# Substitutions in a nanobody against a DUF4911 domain-containing protein

The target was a DUF4911 domain-containing protein from Desulfurobacteriaceae: MKKAIMKGRNLLCKVDVKDIAFLNAIFEWYHEVATVRTKDRKEGLIELWIAPTFYEDALKAIDYLKSGGFVKKFEIVKEVGDDWHKE

The starting nanobody, numbered sequentially along its chain, was: QVQLVESGGGMVQPGGSLRLSCAASGFTFSSYDMSWVRRAPGKGPEWVSYIFSGGKRTLYADSVKGRFTISRDNAKNTLYLQMNSLKPEDTALYYCARIAVLRPGESYWGQGTQVTVSS

Predicted complex (target, then binder):
Amino acid sequence: MKKAIMKGRNLLCKVDVKDIAFLNAIFEWYHEVATVRTKDRKEGLIELWIAPTFYEDALKAIDYLKSGGFVKKFEIVKEVGDDWHKE
Amino acid sequence: QVQLVESGGGMVQPGGSLRLSCAASGFTFSSYDMSWVRRAPGKGPEWVSYIFSGGKRTLYADSVKGRFTISRDNAKNTLYLQMNSLKPEDTALYYCARIAVLRPGESYWGQGTQVTVSS
């Protein structure tokens, strides 16, 4: 059993502050895919905690939300939470 | 075949009201999130309002909160947007959209209905 390796995919993202409530509501509804954690509301920083089996789905959903005009800005800054073992 | 047909657009003076309707067919209406999205001249799409498939939770863009109300009638397969206190900035082509967040290729847009707000 590999406890230290069993993690979801966590992304630090920069978004428009006005879109945070929308993103929260979307992922509260689709909570099996990802959880949004606001890191710094004033700077528009959130973490997106993606379930492992939904990584590609979450990225496609984000691309759709951007192109459809639902969010103005969504930038992946970095993946977080797994660098302790060299990644 | 999925069809979304918007209606109820027109020209109104600032402060006026319009009610947009969207008749849906060719799919199980009650199973999909729905949205009103608008496109002003020379601009990209801007979502206006969003209603989840359960029909009880709604979201609004800040620019329309308190003025617009989205609703759906799953028995009539119809989506509505009540637009009050209209402003010139609300001038746009308004689209009814079937939203499939997890399957974007299954999202569909109607042809739109024009709303023009001018004095």

All structures and outcomes here were computed by prediction, and none was measured.

Variant 1. Pro104 to Phe changed a residue in the nanobody's CDR3 loop that rested against target Tyr64. The variant ranked lower than the starting design, which remained the incumbent. No reliable binding pose emerged, so no new contacts could be assigned. Proline restricts the backbone, and its ring may have held the loop in a useful shape.

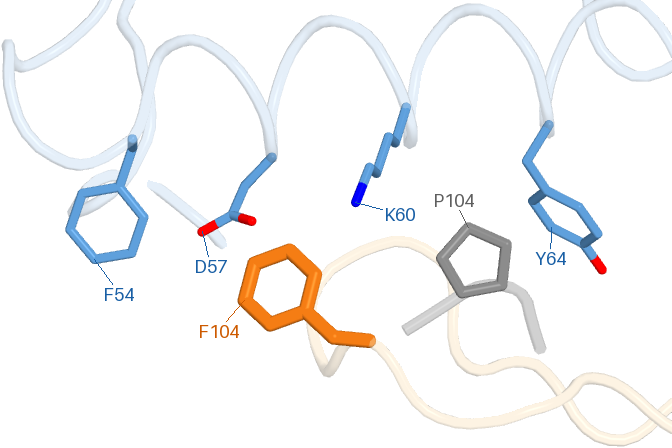
Pro104 to Phe, overlaid on the earlier pose, with the old side chain gray, the new one orange, and target Phe54, Asp57, Lys60 and Tyr64 blue. These views use one predicted model apiece and draw its polar contacts as dashes; the description keeps to bonds found in a majority of the models.

Variant 2. Arg57 to His replaced a CDR2 residue that formed a salt bridge with target Glu28. Predicted binding was weaker. The histidine lay against target Trp29, but the salt bridge was gone. Being shorter and mostly uncharged, histidine probably could not stand in for arginine beside the acid.

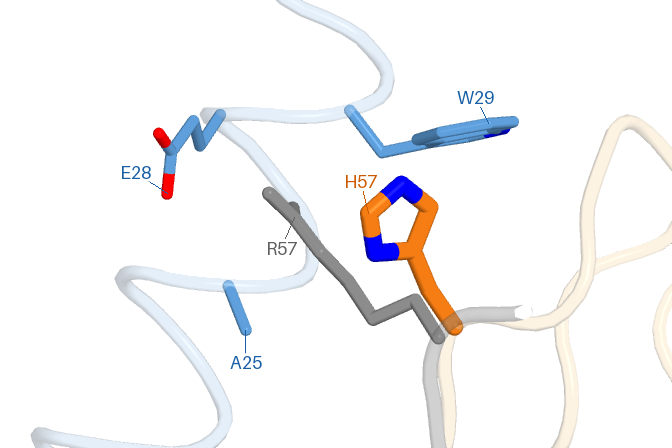
Arg57 to His, with target Ala25, Glu28 and Trp29.

Variant 3. Val101 to Phe enlarged a CDR3 side chain that touched target Tyr30. The modelled interface deteriorated sharply, and the nanobody could not be placed with confidence. A rigid aromatic ring may have been too bulky for the space.

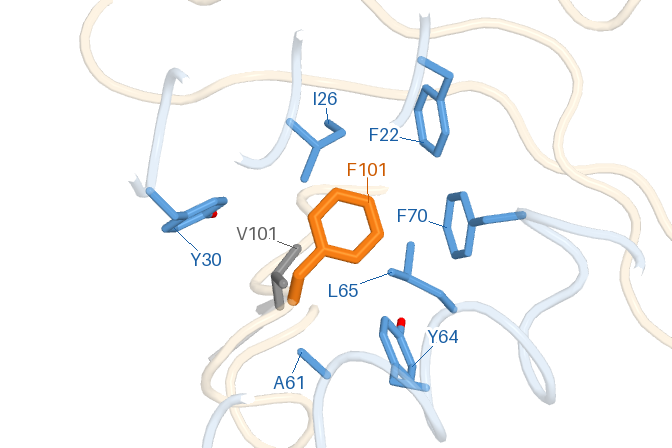
Val101 to Phe, with target Phe22, Ile26, Tyr30, Ala61, Tyr64, Leu65 and Phe70.

Variant 4. Pro104 to Gly removed the ring that met target Tyr64. This design ranked far lower and had no dependable pose. Since both a larger and a smaller residue had fared poorly, proline's hold on the backbone seemed a likelier explanation than size alone.

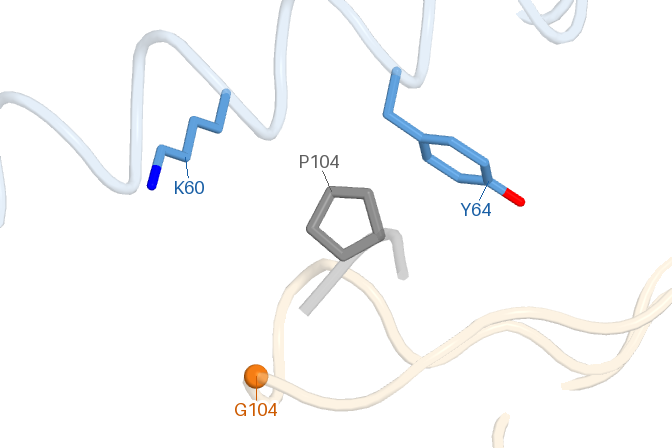
Pro104 to Gly, overlaid on the earlier pose, with target Lys60 and Tyr64.

Variant 5. Val101 to Ile added one carbon to the side chain beside target Tyr30. Predicted binding was stronger, and the variant became the incumbent. Ile101 reached target Ile26, Ala61 and Leu65, while nanobody Trp47 gained a backbone-to-backbone hydrogen bond with target Gly69. A modestly longer aliphatic branch apparently filled this hydrophobic patch in a way that phenylalanine could not.

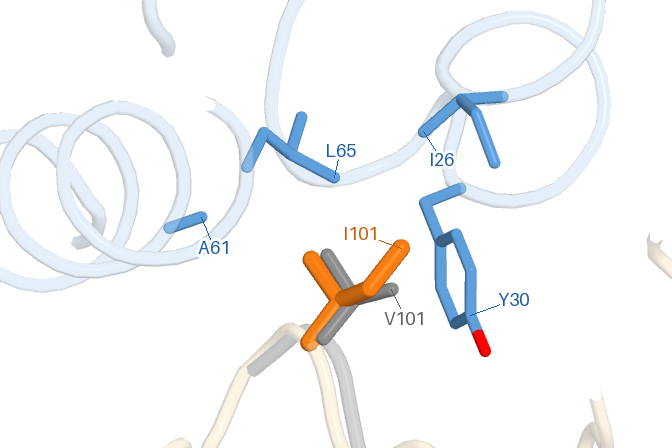
Val101 to Ile, with target Ile26, Tyr30, Ala61 and Leu65.

Variant 6. Glu106 to Lys and Ser107 to Glu were made together in CDR3. Glu106 had no consistent partner on the target, whereas Ser107 touched target Tyr64. The pair ranked far below the incumbent. There was no trustworthy pose to inspect, and this variant alone could not show which substitution was responsible.

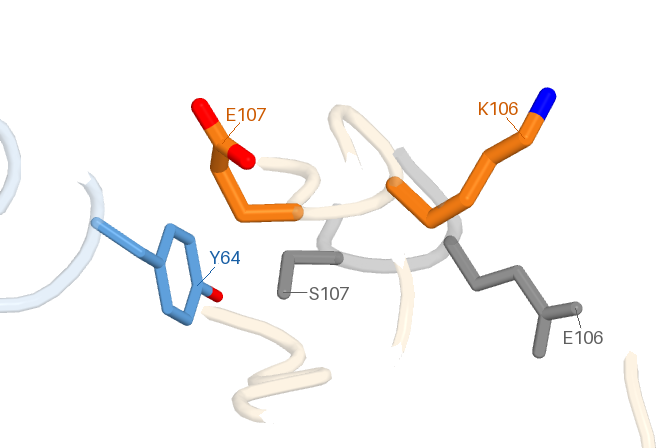
Glu106 to Lys and Ser107 to Glu, with target Tyr64.

Variant 7. Ser107 to Glu was made alone, at the position next to target Tyr64. The modelled interface deteriorated. Glu107 kept that contact, but nanobody Pro104 lost its own contact with the same tyrosine, suggesting that the longer, charged side chain had shifted the loop.

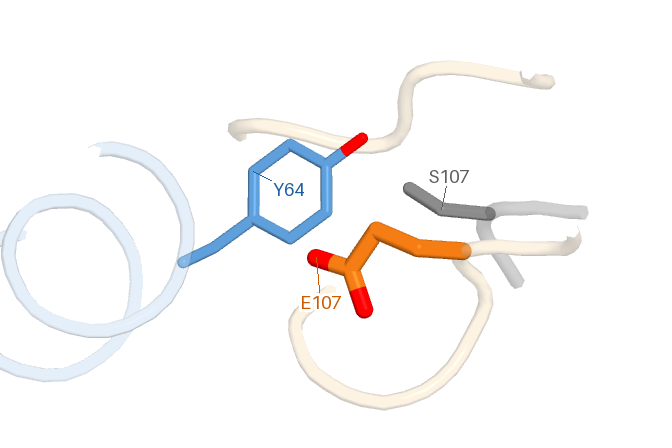
Ser107 to Glu, with target Tyr64.

Variant 8. Pro104 to Gly was made in the Ile101 incumbent, where the proline leaned on target Lys60 and Tyr64. Predicted binding was much weaker. Glycine made no lasting contact, although the backbone of nanobody Arg98 gained a hydrogen bond to target Tyr64 and Ile101 now touched target Tyr30. Those gains probably could not offset the lost packing and a more flexible loop.

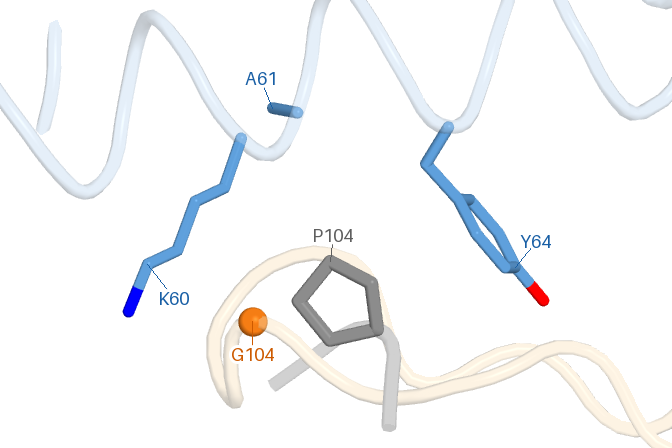
Pro104 to Gly, with target Lys60, Ala61 and Tyr64.

Variant 9. Glu106 to Lys reversed the charge of a CDR3 residue with no stable target contact. The ranking was essentially unchanged, and the incumbent was kept. Lysine found no steady partner either, which probably explained the indifference. This substitution alone therefore did not account for the large drop in variant 6.

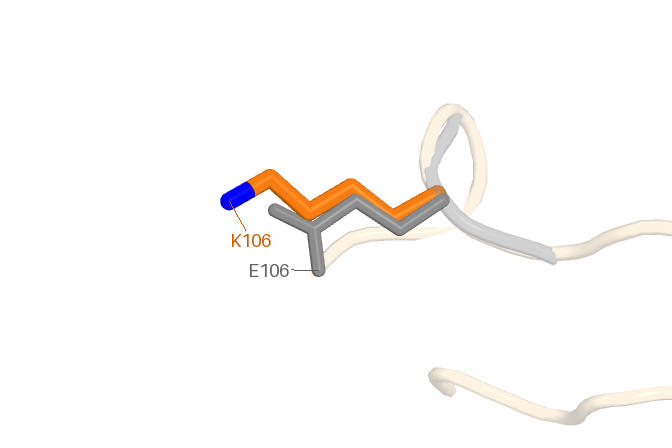
Glu106 to Lys, with no target residue near enough to draw.

Variant 10. Ser53 to Pro in CDR2 was combined with Leu102 to Lys in CDR3. The serine had only grazed target Trp29, and the leucine had lain against target Tyr30 and Val33. The modelled interface improved, and both substitutions were carried forward. Pro53 settled against Trp29, while Lys102 contacted target Glu32, Val33 and Phe54 and formed a salt bridge with Glu32. Nanobody Asp33 and Phe52 gained packing against target Tyr30, as did Arg57 against Trp29, though the bond from Trp47 to target Gly69 was lost. Lysine's hydrocarbon stem and charged tip plausibly suited a hydrophobic surface edged by an acid, and proline may have steadied CDR2. Neither was tested alone, so the credit could not be divided.

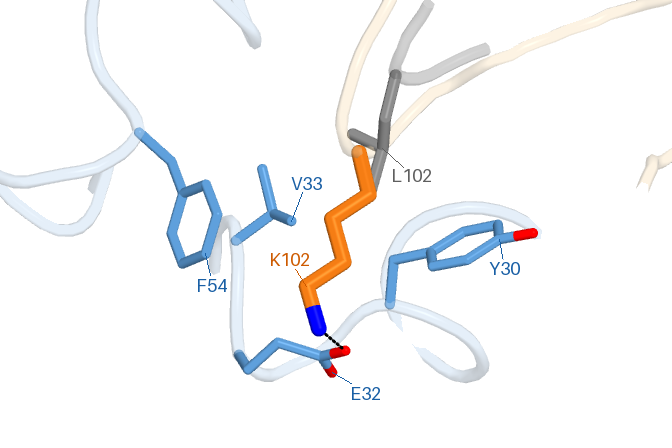
Leu102 to Lys, with target Tyr30, Glu32, Val33 and Phe54.

Variant 11. Phe52 to Asp replaced a CDR2 ring nestled among target Ile26, Trp29 and Tyr30. The variant ranked far lower, with its placement on the target uncertain. A small charged group was presumably a poor match for these hydrophobic and aromatic neighbours.

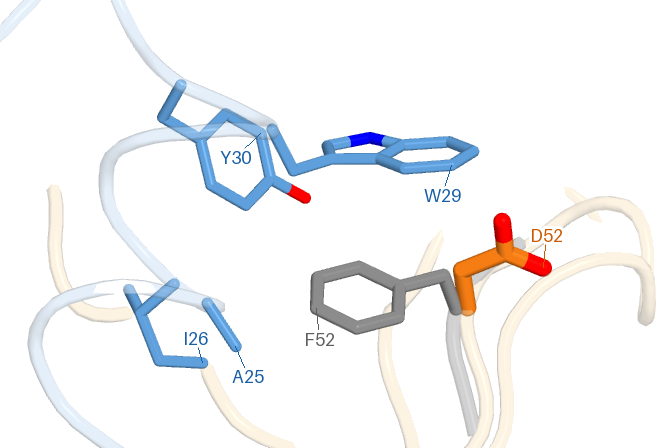
Phe52 to Asp, overlaid on the earlier pose, with target Ala25, Ile26, Trp29 and Tyr30.

Variant 12. Ser107 to Glu was made in the incumbent carrying Pro53 and Lys102, where the serine still touched target Tyr64. Predicted binding was stronger, making this the new incumbent. Glu107 stayed against Tyr64. In the framework, Pro45 gained contact with target Gly69 and Trp47 recovered its backbone hydrogen bond to that residue, while Pro104 in CDR3 lost contact with target Ala61. The same substitution had ranked lower in variant 7, so its effect apparently depended on how the rest of the nanobody was seated. Its own contact did not explain the reversal.

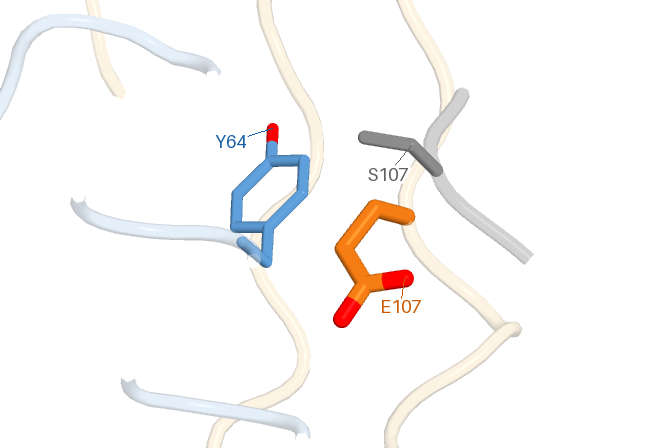
Ser107 to Glu, with target Tyr64.

Variant 13. Phe52 to Ile put an aliphatic side chain in place of the ring touching target Ile26, Trp29 and Tyr30. The modelled interface deteriorated greatly, leaving no credible pose. Together with the aspartate result, this suggested that hydrophobicity was not enough and that the site favored a broad aromatic face.

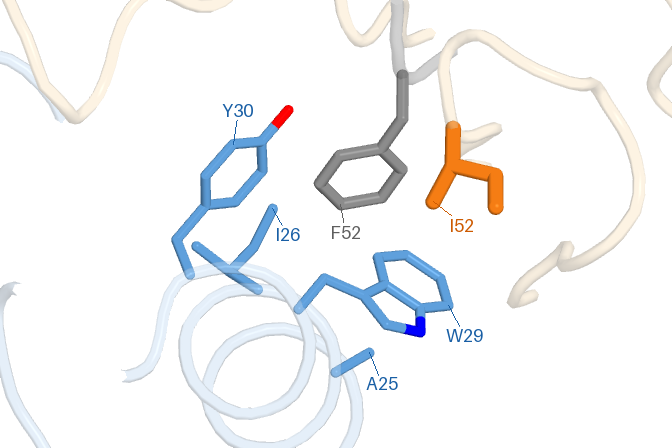
Phe52 to Ile, with target Ala25, Ile26, Trp29 and Tyr30.

Variant 14. Tyr50 to Phe removed the hydroxyl from a CDR2 residue set against target Phe22, Ile26 and Phe70. Predicted binding was far weaker. The ring kept the same partners, and the only contact lost was between nanobody Pro45 and target Gly69. The hydroxyl seemed to matter, but the contacts did not explain so large an effect.

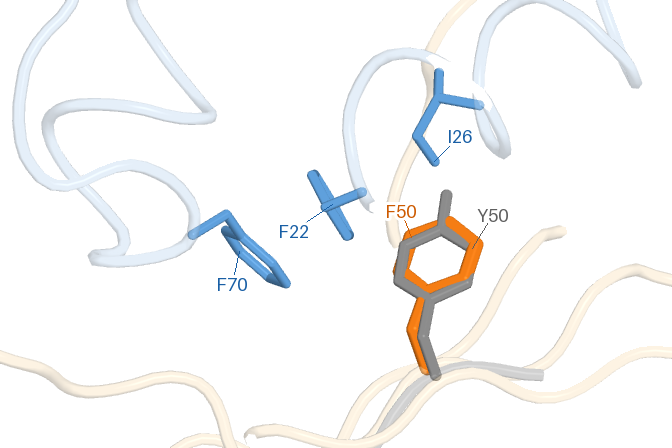
Tyr50 to Phe, with target Phe22, Ile26 and Phe70.

Variant 15. Leu59 to Val shortened a CDR2 side chain that rested on target Phe22 and Ala25. It ranked lower than the incumbent. Valine only brushed those residues, probably because it lacked leucine's reach.

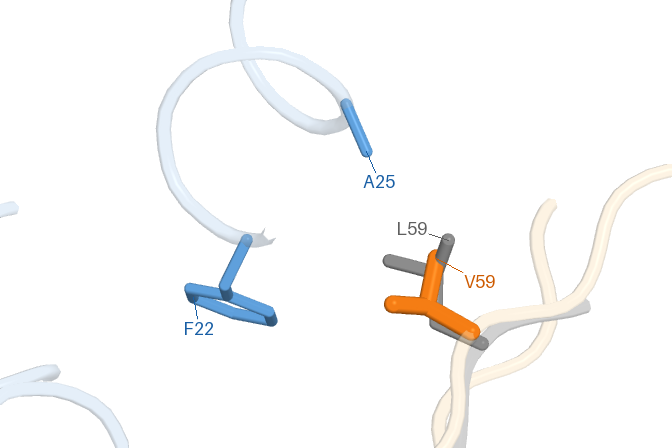
Leu59 to Val, with target Phe22 and Ala25.

Variant 16. Tyr50 to His exchanged the ring contacting target Phe22, Ile26 and Phe70 for a smaller, more polar one. The modelled interface deteriorated severely. Histidine retained only Ile26, and nanobody Arg57 no longer lay against target Trp29. The new ring likely covered too little of the patch and, like phenylalanine, lacked tyrosine's hydroxyl.

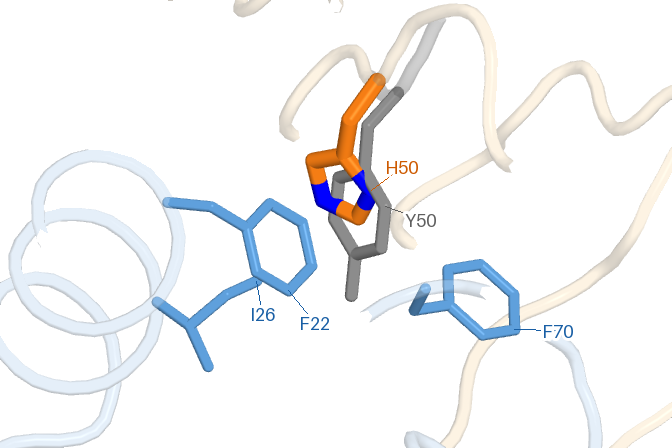
Tyr50 to His, with target Phe22, Ile26 and Phe70.

Variant 17. Ser35 to Tyr enlarged a CDR1 residue touching target Phe70. Predicted binding was much weaker. Tyrosine reached target Gly68 as well as Phe70, and the backbone of nanobody Gly105 gained a hydrogen bond to target Tyr64. However, framework Val37 and Pro45 parted from target Phe70 and Gly68 respectively, and Trp47 lost its bond to target Gly69. The added bulk probably pushed the framework away.

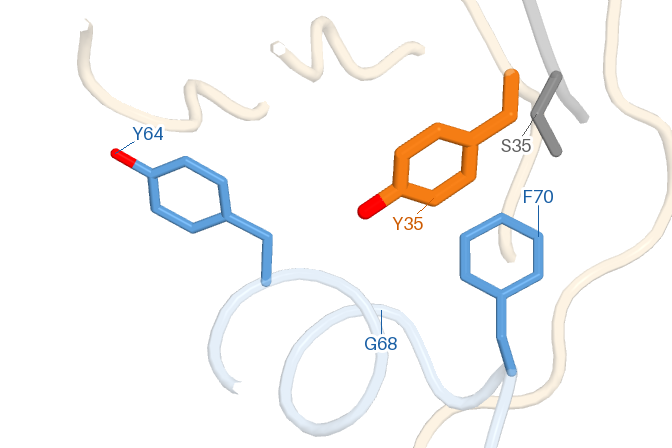
Ser35 to Tyr, with target Tyr64, Gly68 and Phe70.

The best design overall was variant 12, which ranked far higher than the start and had a confidently predicted interface. It carried Ser53 to Pro, Val101 to Ile, Leu102 to Lys and Ser107 to Glu.

Its sequence was: QVQLVESGGGMVQPGGSLRLSCAASGFTFSSYDMSWVRRAPGKGPEWVSYIFPGGKRTLYADSVKGRFTISRDNAKNTLYLQMNSLKPEDTALYYCARIAIKRPGEEYWGQGTQVTVSS

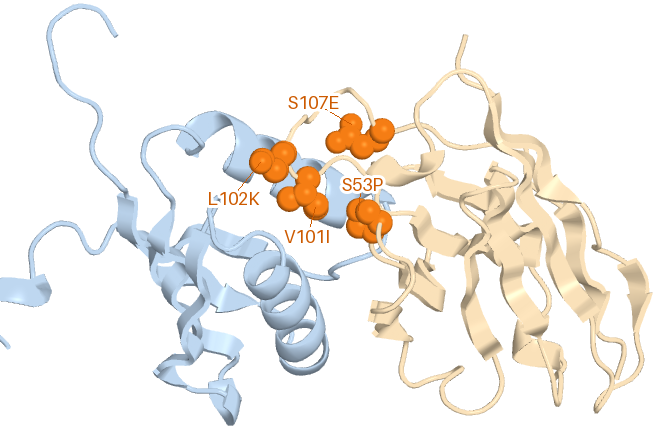
The final complex, with the target pale blue, the nanobody pale orange and the side chains that differ from the start as orange spheres.

Against this target, the predictions favored a binder that covered the hydrophobic surface formed by Phe22, Ile26, Trp29, Tyr30 and Phe70. In CDR2, that meant tyrosine at 50, an aromatic ring at 52 and leucine's length at 59. In CDR3, they favored a medium aliphatic side chain at 101 and proline at 104. Long, positive side chains paired with the target's acids: Arg57 with Glu28, and Lys102, tested only alongside Pro53, with Glu32. Glutamate at 107 helped only once Pro53 and Lys102 were present, while position 106 tolerated either charge on its own. A small residue at 35 appeared to let framework Val37, Pro45 and Trp47 meet target Gly68 through Phe70. The changes to avoid, by these predictions, were bulky rings at 35 or 101, shorter side chains at 57 or 59, and replacement of Tyr50, Phe52 or Pro104.